User: The target is a sugar-binding domain-containing protein from Bradyrhizobium sp.

Target sequence: LPFLMSSEKERDQMLRLQPIAHVRALAAKADVRLVGIGQMDQHAQILVDGFVTREELHDMMRRGAAGELTGWVFDTAGKIIDGGTNRRLTSVPPRIPAAALTVGAAVGKGKIPAIKAALKGRLINGLITDEATAAAILRG

Starting binder: MRRLRAGNQVFEYDDPFILALGPSGEPVSYVHPDGIEVTARYDAERNRLTIRVRRVDGSPIRVLSDFSLN

All structures and binding effects discussed here are computed predictions, not measurements.

What happens when the binder takes F17L, A40G, L49R and R62K?

Advisor: Computed binding goes down sharply. In the binder's second strand, L17 loses phenylalanine's packing against target V103 and G126. Positions 40 and 49, in strands four and five, both leave target I128, and K62 in strand six lacks arginine's salt bridge to target D31. Uncovering the hydrophobic I128 is a plausible cause, though no mutation is isolated. The starting binder remains the working design.

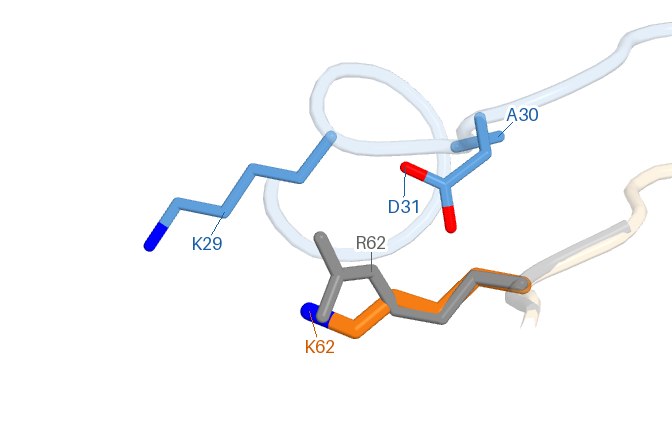
R62K beside target K29, A30 and D31, with the old side chain gray, the new one orange and target residues blue. In every panel, a dashed line is a polar contact in that particular model; the description keeps to bonds found in a majority of the models.

User: What about R55K, V63I, S65G and F67W?

Advisor: Computed binding holds about level, so none is kept. K55 in strand five preserves the salt bridge to target D31, and I63 still packs against target L34, which position 65 only grazes. In the following loop, W67 retains target L34 and V35 but loses G36 and A105. The similar chemistry may explain the tolerance.

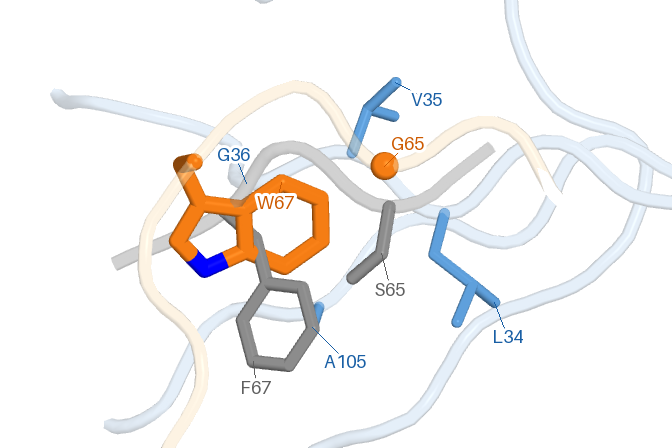
F67W and S65G with target L34, V35, G36 and A105.

User: And D15T, I51Y, V63L and F67Y?

Advisor: This mutant is expected to reduce affinity and is set aside. Y51 in strand five loses target I128, L63 shifts from target L34 to V32, and Y67 loses target L34 and A105. Loop position 15 hardly reaches the target either way. Tyrosine's bulk and hydroxyl may fit these hydrophobic sites poorly.

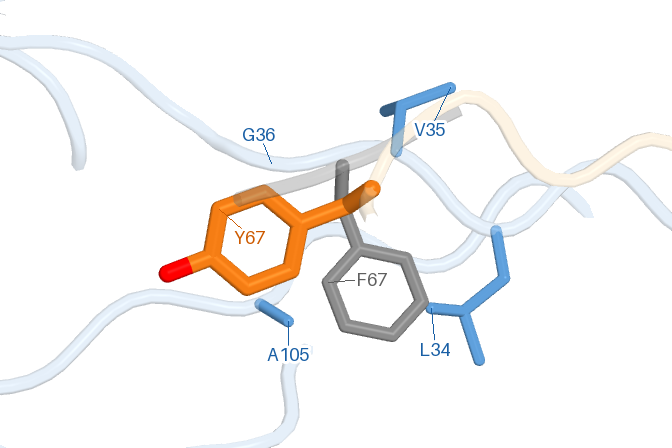
F67Y with target L34, V35, G36 and A105.

User: What does S65A do alone?

Advisor: It leaves predicted affinity essentially unchanged and is not adopted. Both side chains only brush target L34 from strand six, so the serine hydroxyl appears dispensable.

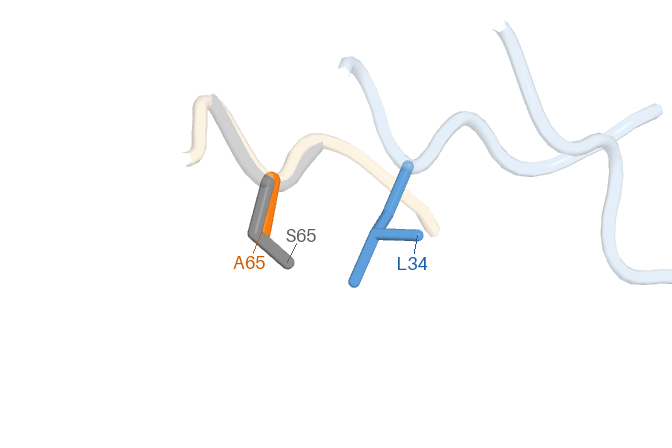
S65A beside target L34.

User: How does R62D fare?

Advisor: Computed binding barely moves, and R62 stays. Aspartate gives up the contacts with target K29 and replaces the salt bridge to target D31 with a nearby like charge. The backbone hydrogen bonds to target D31 and V32 survive, suggesting that strand pairing matters more here than charge.

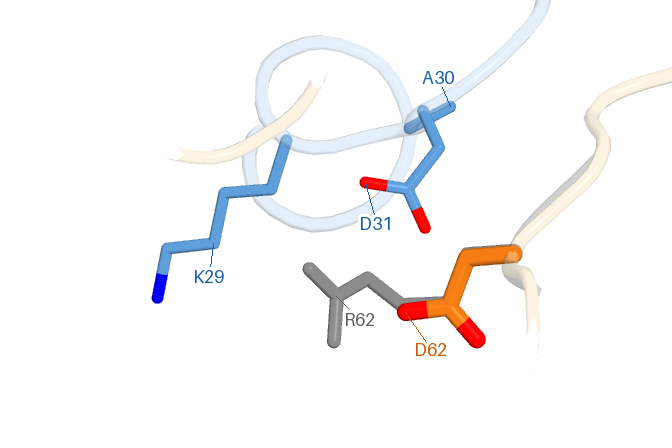
R62D with target K29, A30 and D31.

User: What comes of L64F?

Advisor: Computed binding goes up, and this becomes the working design. Like leucine, F64 in strand six packs against target A27 and R33 while its backbone pairs with target V32 and L34. Binder D66 also gains contact with target F3. Since position 64 keeps the same partners, the broader ring may simply fill the space better.

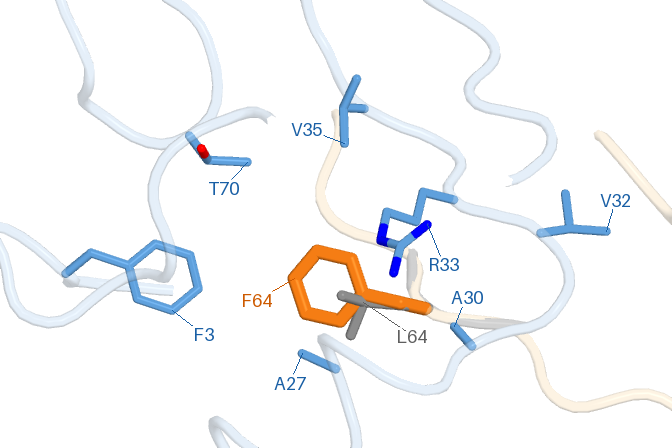
L64F among target F3, A27, A30, V32, R33, V35 and T70.

User: How about Y42F?

Advisor: Expect it to reduce affinity, so Y42 stays. This residue in strand four keeps its packing against target V107 and adds target D130. Tyrosine's hydroxyl may be preferable near that acidic group, but the contacts do not explain the loss.

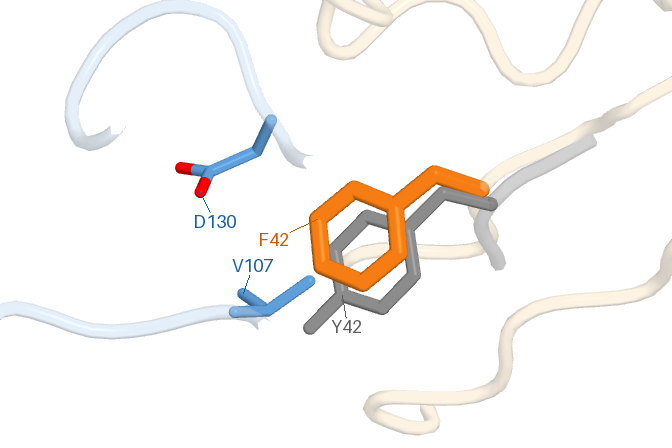
Y42F with target V107 and D130.

User: And F11W?

Advisor: There is no clear change in computed binding, and the working design stands. F11 in the first strand touches target L138, whereas tryptophan finds no steady partner, so that contact seems to contribute little.

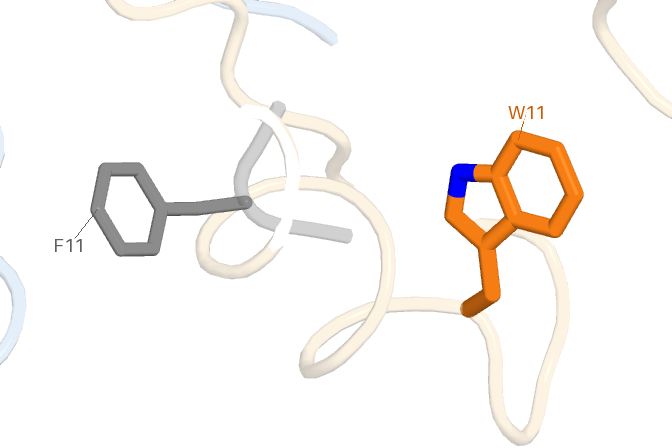
F11W, with the old binder laid onto the new pose and no target residue close enough to draw.

User: What if D15N, L19E, R62N and F64V come together?

Advisor: They are expected to reduce affinity greatly and are all dropped. E19 in strand two keeps its backbone bonds to target L127 and T129 but stops packing on I128, as does binder L49. V64 trades target R33 for A30, N62 loses the salt bridge, and N15 makes no steady contact. A charge beside target I128 and a smaller residue at 64 are both plausible culprits.

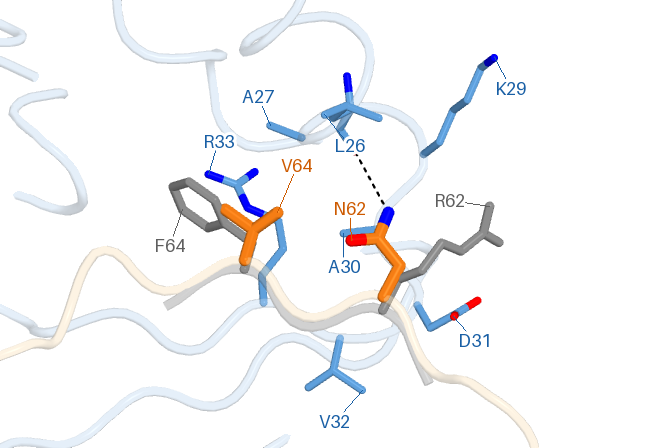
F64V and R62N with target L26, A27, K29, A30, D31, V32 and R33.

User: What about Q9N, L19T, V63L and F67I?

Advisor: Computed binding goes down, and the mutant is not kept. Loop residue N9 loses a marginal touch on target E131. T19 and I67 retain their partners, and L63 adds target V32, while binder F17 slips off target V103 and G126. The smaller, more polar threonine may cover target I128 less well, although the contacts leave the cause open.

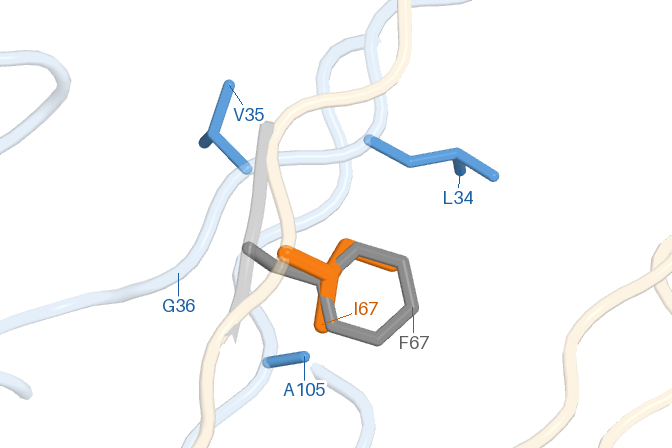
F67I with target L34, V35, G36 and A105.

User: What does R48E do?

Advisor: Predicted affinity stays much the same, so R48 remains. Neither residue at this position in strand five makes steady target contact, which probably explains why reversing the charge matters so little.

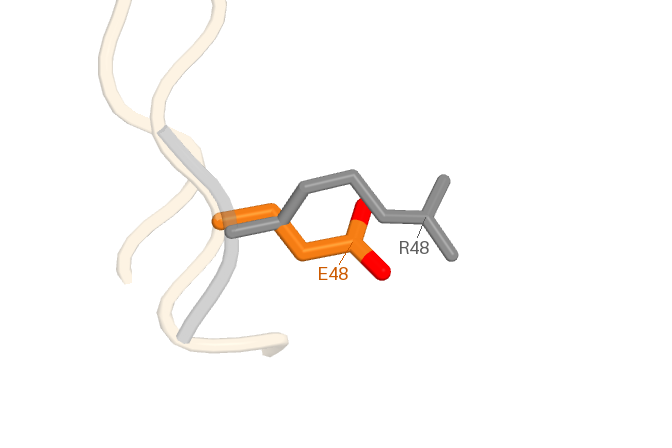
R48E, with no target residue close enough to draw.

User: How do F17Y, I36E, D66E and L69Y fare?

Advisor: Computed binding goes down steeply, leaving the working design as it is. Y17 loses target V103 and G126. E36 in strand four loses target L101 and puts a charge against hydrophobic V32. Loop residue Y69 exchanges target V107 and a backbone bond to K111 for Q45, while E66 keeps its strand pairing and adds target T70. Lost hydrophobic coverage is a likely, but unisolated, cause.

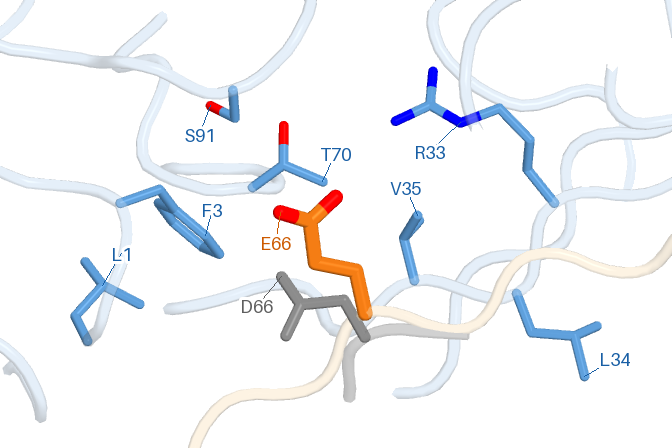
D66E among target L1, F3, R33, L34, V35, T70 and S91.

User: And F67I by itself?

Advisor: It has no appreciable effect on computed binding and is not carried forward. Isoleucine reaches target L34, V35 and A105 just as phenylalanine does, so a ring seems unnecessary. This points to the other mutations, or their combination, for the earlier decline in the mutant containing F67I.

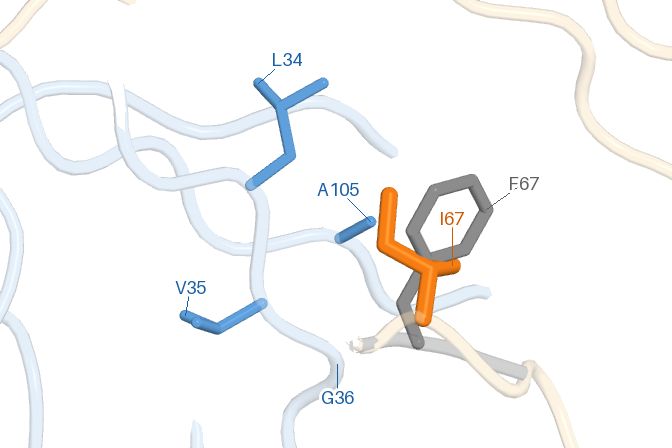
F67I alone, with target L34, V35, G36 and A105.

User: What happens with G22L?

Advisor: Expected affinity is about the same, and G22 stays. Even with leucine, this loop position only skims target E131, so the added bulk apparently finds little to pack against.

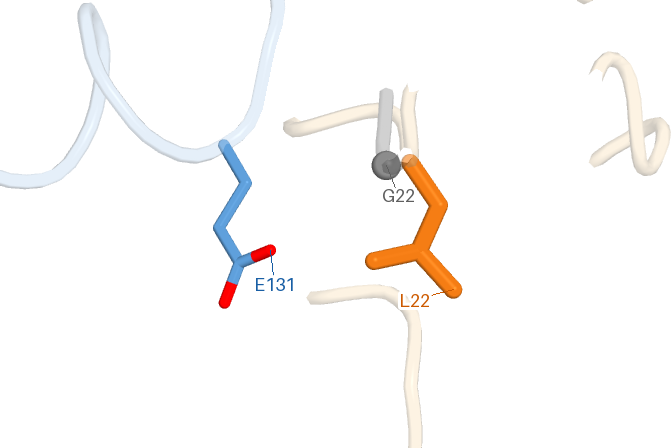
G22L near target E131.

User: What about P16A, F17I, H32F and F64Y?

Advisor: This combination is expected to enhance affinity, and it becomes the working design. In strand two, A16 keeps target N125 but releases L119, and I17 loses target V103 and G126 while preserving its backbone bonds. Meanwhile binder Y13 moves from target L138 to L119 and I137, and binder D15 gains a salt bridge to target R122.

F32 in strand three offers target L101 a more hydrophobic partner, and Y64 keeps phenylalanine's contacts. The rearrangement and the greasier packing could both help, but no single mutation can be credited. The result also suggests that losing F17's packing does not alone explain the earlier drops.

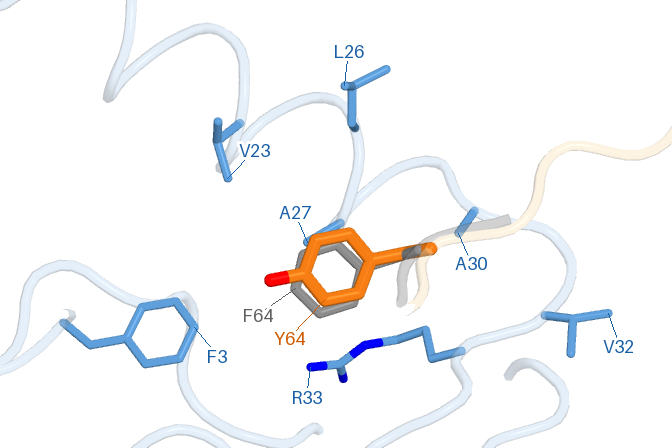
F64Y among target F3, V23, L26, A27, A30, V32 and R33.

User: And F11Y, R62P, Y64F and S65A?

Advisor: Computed binding is roughly unchanged, so none is adopted. Y11 still touches target L138, and A65 target L34. P62 loses the salt bridge but keeps backbone pairing with target D31 and V32, while F64 retains target A27 without R33. New hydrogen bonds from binder R3 to target L138 and from binder Q9 to target E131 may offset those losses.

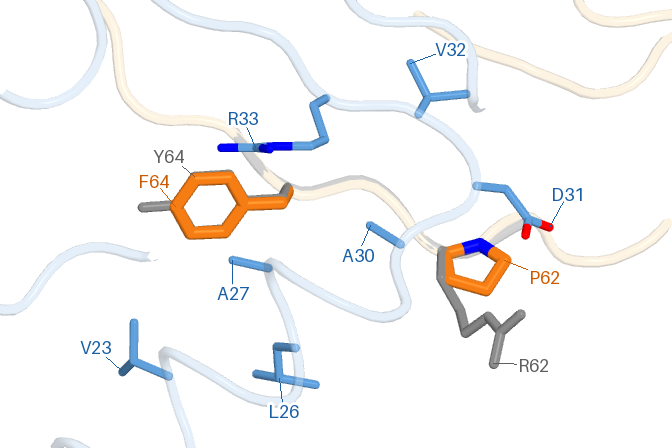
Y64F and R62P with target V23, L26, A27, A30, D31, V32 and R33.

User: Which design is best overall, and what does this target want?

Advisor: The best carries P16A, F17I, H32F and L64Y relative to the start. It has higher predicted affinity and a confidently modelled interface.

Final binder: MRRLRAGNQVFEYDDAIILALGPSGEPVSYVFPDGIEVTARYDAERNRLTIRVRRVDGSPIRVYSDFSLN

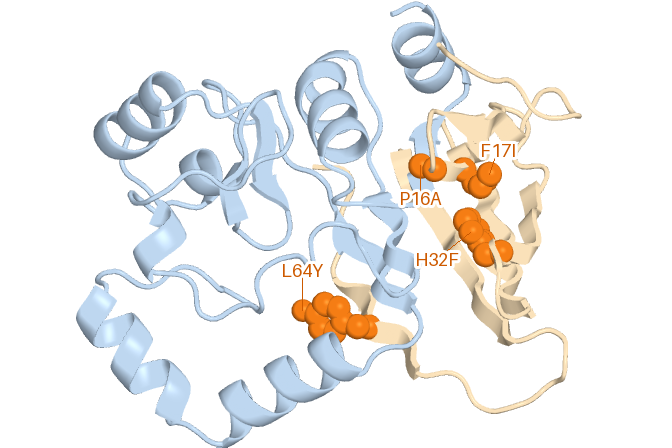
The final complex, with the target pale blue, the binder pale orange and side chains that differ from the start as orange spheres.

The predictions favor pairing with two target strands: binder 17, 19 and 21 along target N125 to E131, and binder 62, 64 and 66 along target D31 to G36. These backbone bonds largely survive even in mutants with much lower computed binding, so side-chain packing appears to set designs apart.

They favor hydrophobic binder residues at 19, 21, 40, 49 and 51 over target I128, at 32 and 36 against target L101, at 53, 63 and 67 around target L34, and at 69 beside target V107. The clearest single preferences are an aromatic ring at 64 and tyrosine over phenylalanine at 42. Binder positions 11, 22, 48, 62 and 65 look tolerant.

Charges at binder 19, 36 or 49 look best avoided, as each appears in a mutant with a large predicted loss, though always alongside other mutations.